The target is an Hpt domain-containing protein from Spirochaetia: MVPRALPSSSSMKVEISKDLEDLIPGYLDGIRKTVNDYKDFLSRDDWENLRVHGHRMKGSGGGYGFHFLTEKGKQIEDAAKEKDGDSIKAAITELDEYLGTLEIEFVDSEDW

The starting binder is a nanobody (VHH) of 121 residues: QVQLVESGGGVVQPGRSLRLSCAASGFTSGPSIMGWYRQAPGKQRELVASIYDGSDLIQYADSVKGRFTISRDNSKNTMYLQMNSLKPEDTAVYYCAKFILRSQRLVNAVWGQGTQVTVSS

The predicted pose of the binder on its target:
Amino acid sequence: MVPRALPSSSSMKVEISKDLEDLIPGYLDGIRKTVNDYKDFLSRDDWENLRVHGHRMKGSGGGYGFHFLTEKGKQIEDAAKEKDGDSIKAAITELDEYLGTLEIEFVDSEDW
Amino acid sequence: QVQLVESGGGVVQPGRSLRLSCAASGFTSGPSIMGWYRQAPGKQRELVASIYDGSDLIQYADSVKGRFTISRDNSKNTMYLQMNSLKPEDTAVYYCAKFILRSQRLVNAVWGQGTQVTVSS
């Protein structure tokens, strides 16, 4: 399977409902902490915590409208079940880049 | 349709506690986020605490961490905010909100009417 390409560096734009505007900063702060925690878990071969936190990222990403987080959460969860550290390391790198270039546009839900 | 009714507000002295309740009525399906917001006179409404229905994901504003606790009782379809060590700066109208996550960009927001909390000597 070919890894998905990272979003363009000139615009990593994600459109999120305005109704969630106040919730997004806290969510993303939690995600940044989780990505750093992945690095620690991986260094200690803590496969169970990698699986649990990957599952949580997968579950919440779609709800908040961050599909990339859903995809990476699933990748980490699945890789943790197989003890595939290389796949997890790749996901962490992609997550760091995504979060560093992320740009959010808040839009009205009813325009759809 | 969903309706939210807050209760438990009142006038208390600094250092005391209050517990707010948010009773939800009506049916909802799918994931949702519930939260407490507050608005003090002359200020913008701000998030106080939130809880994601599908997990243990809870967030607090920095100003209330360690003093406030959000919780829920799904059997009663009710969310709570336990407010300890209340300060005058916590004085505000408190609102509960529910954000029903229909799709990536389609969210239905429901707001309660608010309950007044006043902290003064």
């Amino acid at each position: 399977m070919v890894p998905r390409a990272l979003p363009s560096s000139s615009s990593m734009k994600v459109e999120i409902s305005k109704d969630l505007e106040d919730l997004i900063p806290g969510y993303l702060d939690g995600i940044r902490k989780t990505v750093n925690d992945y690095k620690d878990f991986l260094s200690r071969d803590d496969w169970e915590n990698l699986r649990v936190h990957g599952h949580r990222m997968k579950g919440s990403g779609g709800g908040y409208g961050f599909h990339f987080l859903t995809e990476k959460g699933k990748q980490i969860e699945d890789a943790a079940k197989e003890k595939d550290g290389d796949s997890i390391k790749a996901a962490i790198t992609e997550l760091d880049e995504y979060l560093g270039t992320l740009e959010i546009e808040f839009v009205d839900s009813e325009d759809w | 349709q969903v309706q939210l009714v807050e209760s438990g507000g009142g006038v208390v002295q600094p250092g005391r506690s209050l517990r707010l309740s948010c009773a939800a009525s009506g049916f909802t399906s799918g994931p949702s986020i519930m939260g407490w917001y507050r608005q003090a006179p002359g200020k913008q409404r701000e998030l106080v605490a939130s809880i994601y229905d599908g997990s243990d994901l809870i967030q607090y504003a920095d100003s209330v961490k360690g003093r406030f606790t959000i919780s829920r009782d799904n059997s009663k379809n009710t969310m709570y905010l336990q407010m300890n060590s209340l300060k005058p700066e916590d004085t505000a109208v408190y609102y509960c909100a529910k954000f029903i996550l229909r799709s990536q960009r389609l969210v239905n927001a429901v707001w309660g009417q608010g309950t007044q909390v006043t902290v003064s000597s």

The site spans two helical stretches of the target, one bearing Asp22, Leu23 and Tyr27, the other Arg56, Gly59, Ser60, Gly63 and Tyr64. Alongside lie the strand residues Glu15 to Ser17 and loop residues such as Asp19, Leu20, Gly65 and Ser109. The binder meets the helices mainly through CDR1, CDR2 and its framework, while CDR3 reaches the strand and loops. Every structure and binding effect here is computed, and none is measured. Each step makes one edit to the current lead, the best design so far.

Problem: What happens to affinity when S50D is introduced into CDR2 of the starting binder?

Solution: Predicted affinity falls sharply. Ser50 only grazes the target's Leu23, and the aspartate variant has no reliably modelled pose. A larger, charged group may be hard to accommodate beside a leucine, which cannot make up for the water a carboxylate sheds on burial.

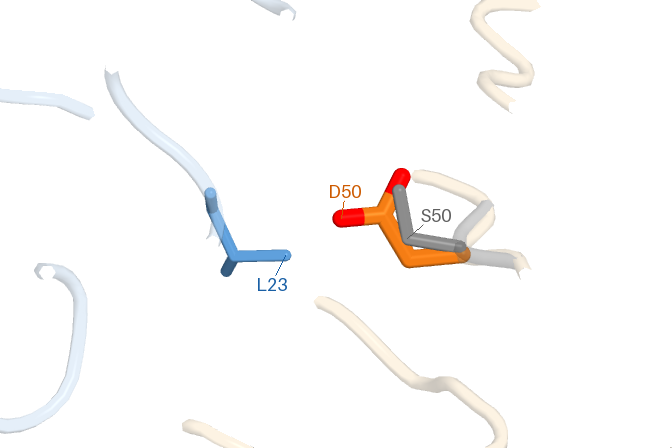
S50D overlaid on the lead's pose near target Leu23, with the old side chain gray, the new one orange and target residues blue. In every panel, a dashed line is a polar contact in that particular model; the description keeps to bonds found in a majority of the models.

Problem: Does Y52Q, also in CDR2, make the binder stick better?

Solution: No, it makes predicted binding worse. Tyr52 hydrogen-bonds to the backbone of the target's Gly59 and rests against Ser60. Glutamine's long, flexible side chain may fit this spot poorly, though the variant's pose is too uncertain to tell.

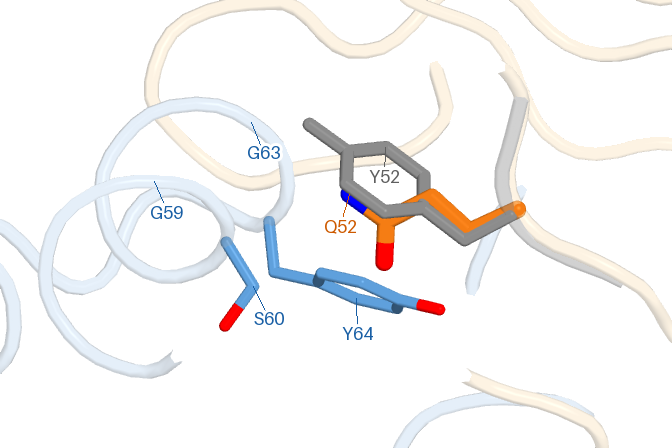
Y52Q overlaid on the lead's pose, with target Gly59, Ser60, Gly63 and Tyr64.

Problem: I33Y, in CDR1, would impair recognition of the target. True?

Solution: True, recognition is predicted to suffer. Ile33 sits against the target's Leu23 and Tyr64, bridging the two helical stretches. The variant cannot be placed with confidence, and tyrosine is plausibly too bulky for that space.

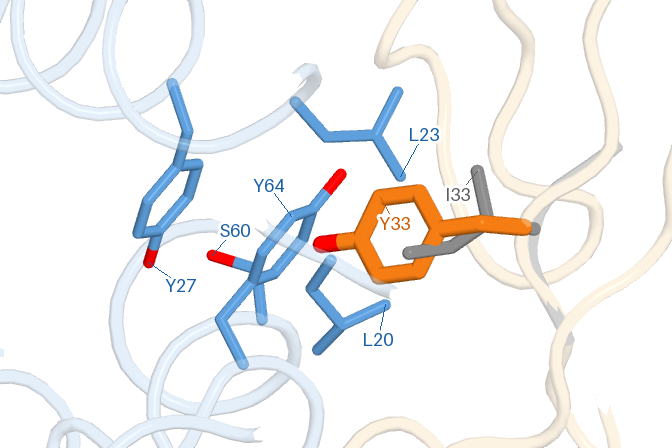
I33Y laid onto the lead's pose, with target Leu20, Leu23, Tyr27, Ser60 and Tyr64.

Problem: Does I33T, a smaller residue at the same position, make a better or a worse binder?

Solution: A worse binder, as modelled, and one without a dependable pose. Threonine branches like isoleucine but is shorter and polar, so it probably offers the target's Leu23 and Tyr64 less hydrophobic surface.

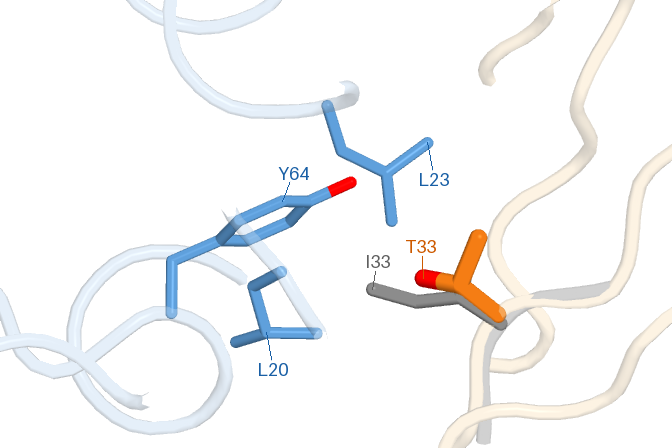
I33T laid onto the lead's pose, with target Leu20, Leu23 and Tyr64.

Problem: D56T, in CDR2: keep or toss?

Solution: Toss; computed binding worsens. The binder's Asp56 makes only glancing contact with the target's Arg56, and the variant's placement is uncertain, so contacts explain little. Threonine may forfeit an attraction between opposite charges, which needs no close packing.

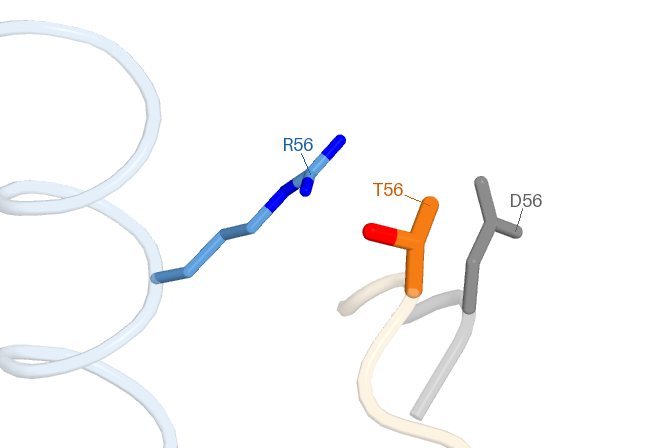
D56T beside target Arg56.

Problem: Does R105I, in CDR3, weaken or strengthen the binder's grip?

Solution: It weakens the predicted grip. Arg105 lies against the target's Glu15 and forms a salt bridge with it, while its backbone hydrogen-bonds to the target's Ser109. No trustworthy pose emerges for isoleucine, whose inability to form that salt bridge is the likely cost.

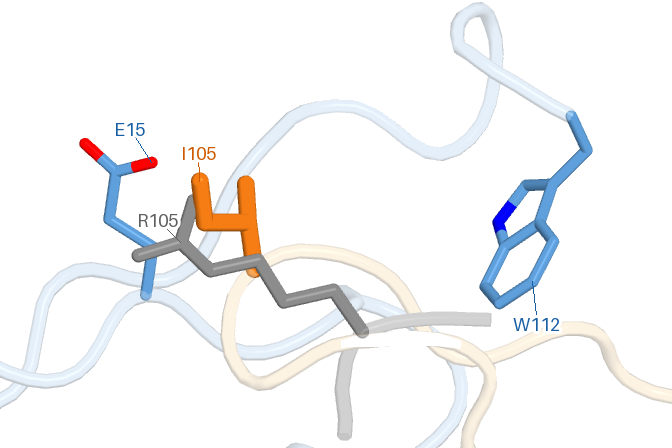
R105I with target Glu15 and Trp112.

Problem: What happens to affinity when I33M is introduced into CDR1?

Solution: Predicted affinity falls, and the binding pose is unresolved. Methionine is hydrophobic but unbranched and more flexible, which suggests that the target's Leu23 and Tyr64 favor isoleucine's shape as well as its greasiness.

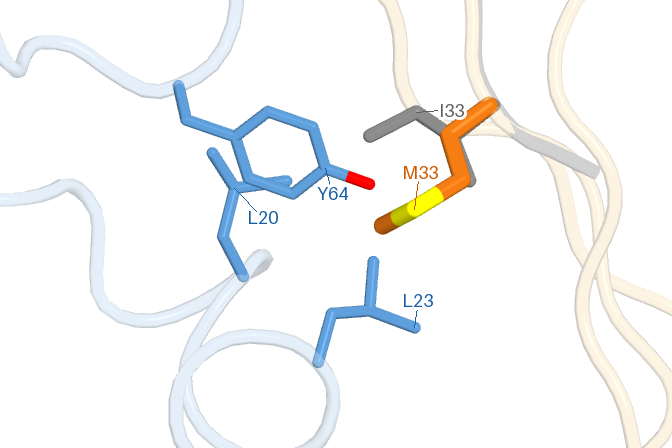
I33M superposed on the lead's pose, with target Leu20, Leu23 and Tyr64.

Problem: Does I33F help the binder stick to the target?

Solution: No, binding is expected to worsen, again with no reliable pose. Phenylalanine lacks tyrosine's hydroxyl and still loses, so the ring itself seems a poor substitute for isoleucine against the target's Leu23 and Tyr64.

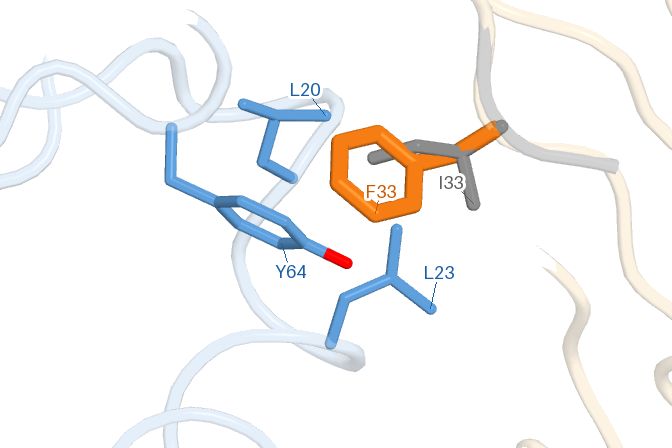
I33F superposed on the lead's pose, with target Leu20, Leu23 and Tyr64.

Problem: L57Y, in CDR2, would impair recognition. True?

Solution: Not true; predicted recognition improves, and this variant replaces the starting design as the current lead. Leu57 contacts the target's Tyr27, whereas Tyr57 reaches both Tyr27 and Tyr64. The binder's Gln59 loses its hydrogen bond to the backbone of target Tyr27, but a broad ring touching both tyrosines apparently outweighs that loss.

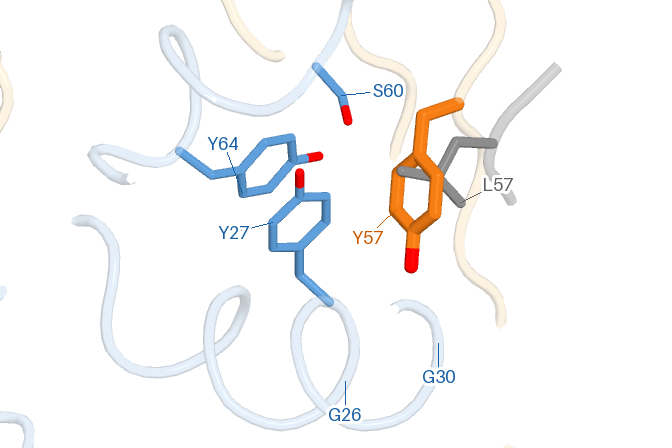
L57Y with target Gly26, Tyr27, Gly30, Ser60 and Tyr64.

Problem: With Tyr57 in place, does I33Y make a better or a worse binder?

Solution: A far worse binder, by prediction. Ile33 still nestles against the target's Leu23 and Tyr64 in the current lead, and the variant has no convincing pose. The change in CDR2 does not appear to make room for a ring here.

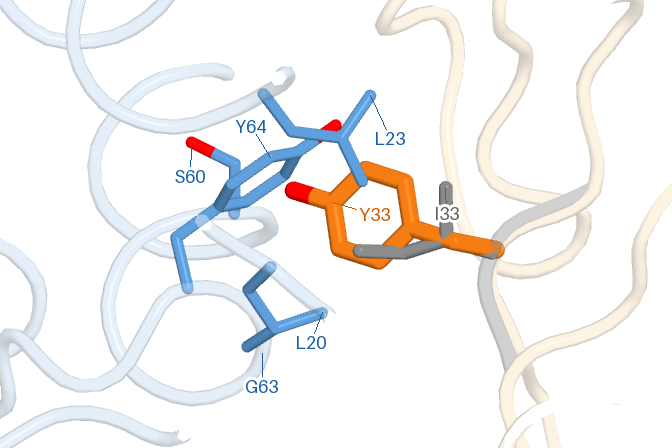
I33Y overlaid on the lead's pose, with target Leu20, Leu23, Ser60, Gly63 and Tyr64.

Problem: I33D: keep or toss, as far as binding goes?

Solution: Toss; modelled binding worsens greatly, and the pose is uncertain. Aspartate would put a charge where isoleucine meets the target's Leu23 and Tyr64, probably sacrificing hydrophobic packing while adding a penalty for burial.

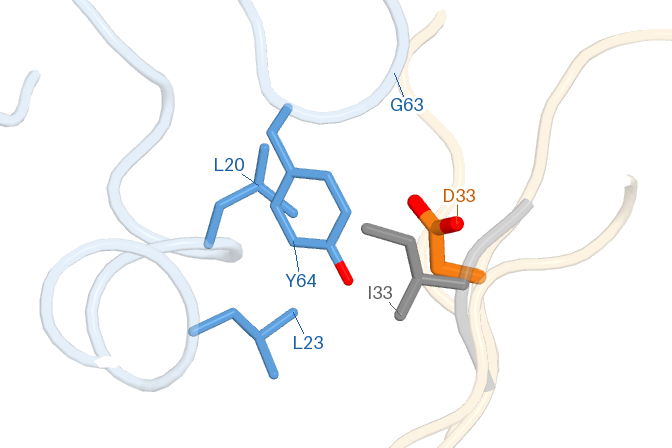
I33D overlaid on the lead's pose, with target Leu20, Leu23, Gly63 and Tyr64.

Problem: Does Q104W, in CDR3, loosen or tighten the grip?

Solution: It loosens the predicted grip severely. In the current lead, Gln104 hydrogen-bonds to the backbone of the target's Glu15 and lies against Gly65. The variant cannot be placed reliably; a large, rigid indole presumably cannot mimic a slender amide so close to the target's main chain.

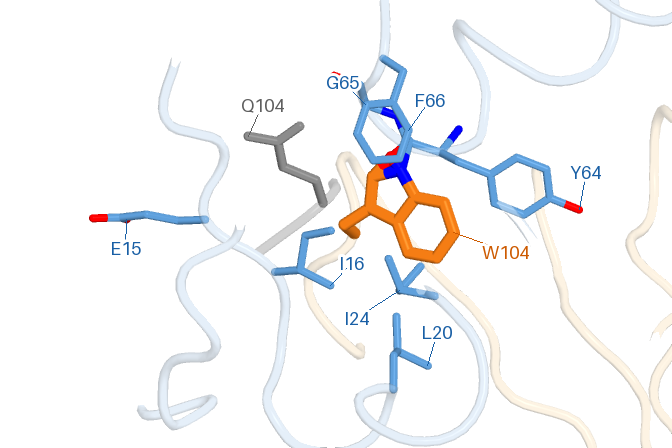
Q104W with target Glu15, Ile16, Tyr64, Gly65 and Phe66 among the residues drawn.

Problem: What happens to affinity when F99T is introduced into CDR3?

Solution: Computed affinity drops steeply. Phe99 covers the target's Asp19, Leu20 and Leu23. Threonine, which yields no dependable pose, is probably too short to span that largely hydrophobic patch.

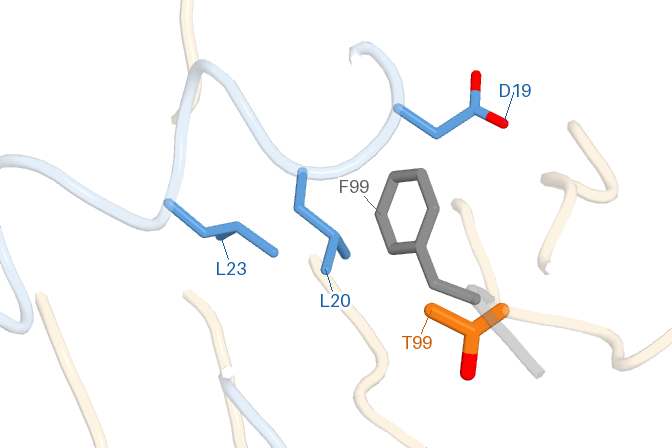
F99T laid onto the lead's pose, with target Asp19, Leu20 and Leu23.

Problem: Does Y57R, in CDR2, make the binder stick better?

Solution: No, predicted binding is much worse, and the pose is in doubt. Tyr57 leans on the target's Tyr27 and Tyr64. Arginine has ample reach, but this aromatic surface seems to prefer an uncharged partner, especially a ring.

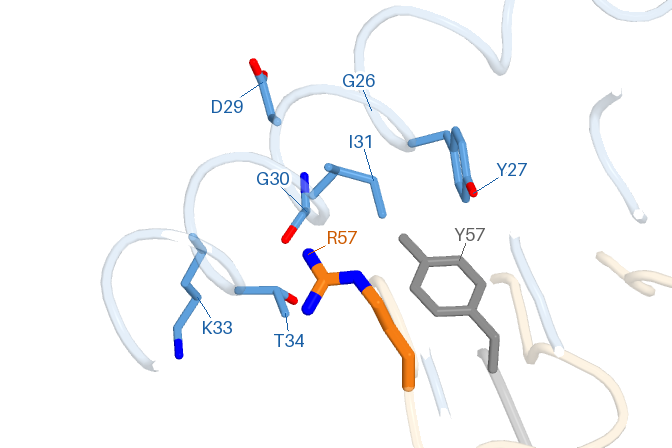
Y57R with target Gly26, Tyr27, Asp29, Gly30 and nearby residues.

Problem: S50L, in CDR2, would impair recognition. True?

Solution: True, predicted recognition is badly impaired. Ser50 just brushes the target's Leu23 and Tyr64, and the leucine variant has no clear pose. Since a charged and a hydrophobic replacement both lose heavily, limited room is the simplest inference.

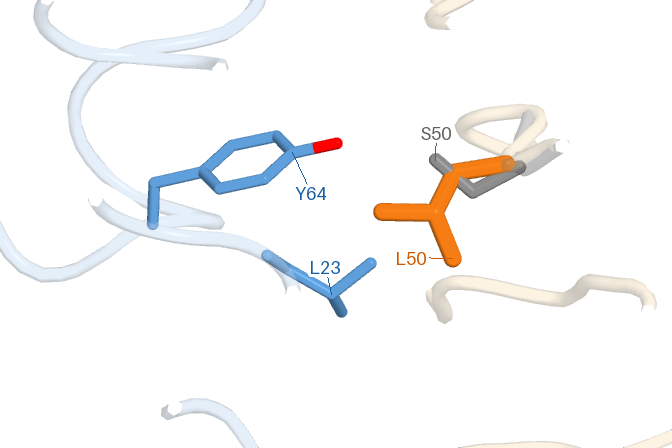
S50L superposed on the lead's pose, with target Leu23 and Tyr64.

Problem: Does A109T, in CDR3, make a better or a worse binder?

Solution: A better binder, as computed, so the edit joins L57Y in the current lead. Ala109 merely touches the target's Asp19, while Thr109 hydrogen-bonds to it. A hydroxyl is a natural partner for aspartate, which may explain the gain even though the binder's Arg105 loses its packing against target Glu15.

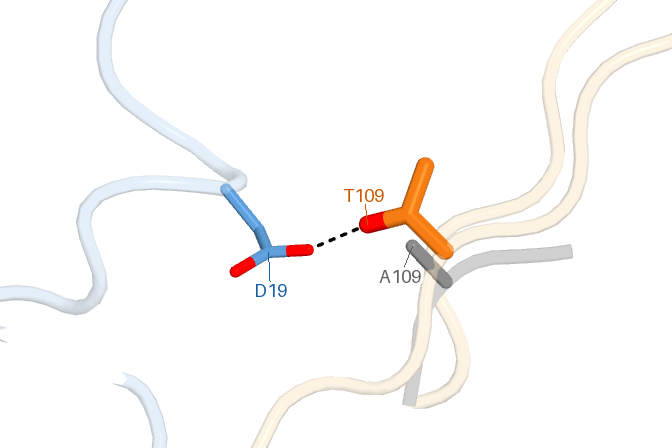
A109T beside target Asp19.

Problem: Y52N, in CDR2: keep or toss?

Solution: Keep; predicted binding improves greatly, and the current lead now carries Y52N too. Before the edit, Tyr52 presses against the target's Ser60, Gly63 and Tyr64, whereas Asn52 only skims these and Gly59.

The surrounding contacts shift. The binder's Pro31 now meets target Gly63, and its Asp56 settles against target Arg56 and Gly59. Meanwhile the binder's Ser55, Gln59 and Leu101 lose their packing on target Gly59, Gly26 and Gly63, respectively. A compact residue may let its neighbors seat better on this glycine-rich helix. The longer glutamine may not allow that, although it is tested in a different lead.

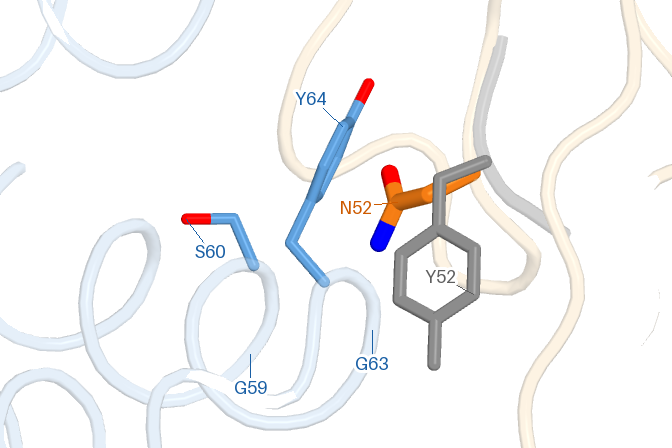
Y52N with target Gly59, Ser60, Gly63 and Tyr64.

Problem: Does F99R, in CDR3, weaken or strengthen the grip?

Solution: It weakens the modelled grip. Like Phe99, Arg99 contacts the target's Leu20 and Leu23; it trades packing on Asp19 for a hydrogen bond to that residue's backbone and adds a salt bridge to Asp22. The binder's Tyr37 gains a hydrogen bond to target Asp22, and its Asn52 and Gln59 gain packing on target Tyr64 and Gly26.

However, the binder's Pro31, Ile33 and Asp56 lose their packing on target Gly63, Leu23 and Ser60, respectively. The new polar bonds apparently fail to repay those losses and the missing ring.

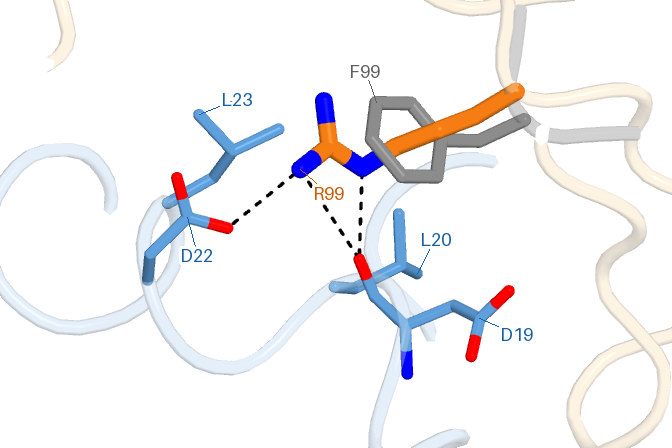
F99R with target Asp19, Leu20, Asp22 and Leu23.

Problem: What happens to affinity when Q104A is introduced into CDR3?

Solution: Predicted affinity falls a long way. In the current lead, Gln104 fits against the target's Ile16, Gly65 and Phe66 and hydrogen-bonds to the backbones of Tyr64 and Gly65. Alanine retains only the Ile16 contact and a main-chain hydrogen bond with target Ser17, and the binder's Asp56 loses its packing on target Ser60. Taken with Q104W, this suggests that the position needs both glutamine's slim reach and its amide.

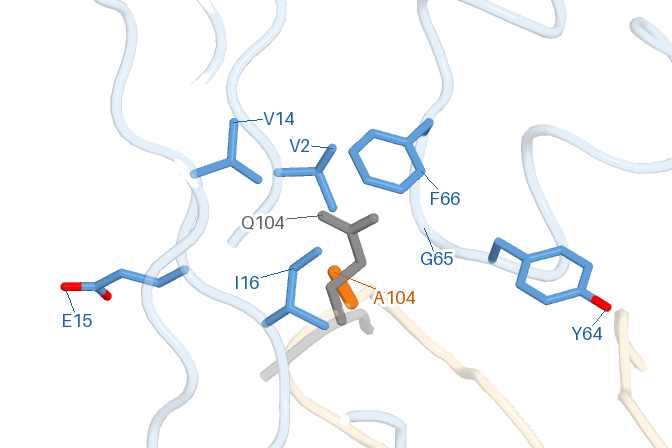
Q104A with target Glu15, Ile16, Tyr64, Gly65 and Phe66 among the residues drawn.

The best design of the series carries Y52N, L57Y and A109T, and is predicted to bind far better than the start, with a confidently modelled interface: QVQLVESGGGVVQPGRSLRLSCAASGFTSGPSIMGWYRQAPGKQRELVASINDGSDYIQYADSVKGRFTISRDNSKNTMYLQMNSLKPEDTAVYYCAKFILRSQRLVNTVWGQGTQVTVSS

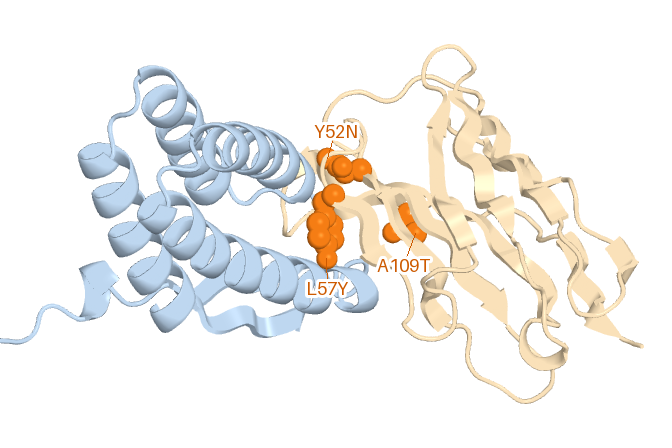
The final complex, with the target pale blue, the binder pale orange and the side chains that differ from the start as orange spheres.

Against this target, the predictions favor well-fitted nonpolar cover for Leu20, Leu23, Tyr27 and Tyr64. On the binder, that means isoleucine at 33, tyrosine at 57 and phenylalanine at 99, supported by Leu47, Leu101 and Val107, which are not varied here. Around that core they favor specific polar partners: Gln104 for the target's backbone at Tyr64 and Gly65, Arg105 for its Glu15, Thr109 for its Asp19, and Asp56 near its Arg56. Binder positions 50 and 52 do best with compact polar residues, serine and asparagine, that touch the target only lightly.

The predictions argue against rings, polar groups or a flexible chain at binder position 33, extra bulk at 50, glutamine or tyrosine at 52, and a much larger or smaller residue at 104. They also disfavor removing the charges at 56 and 105, shrinking Phe99, or exchanging the ring at 57 or 99 for arginine, even where a new salt bridge forms.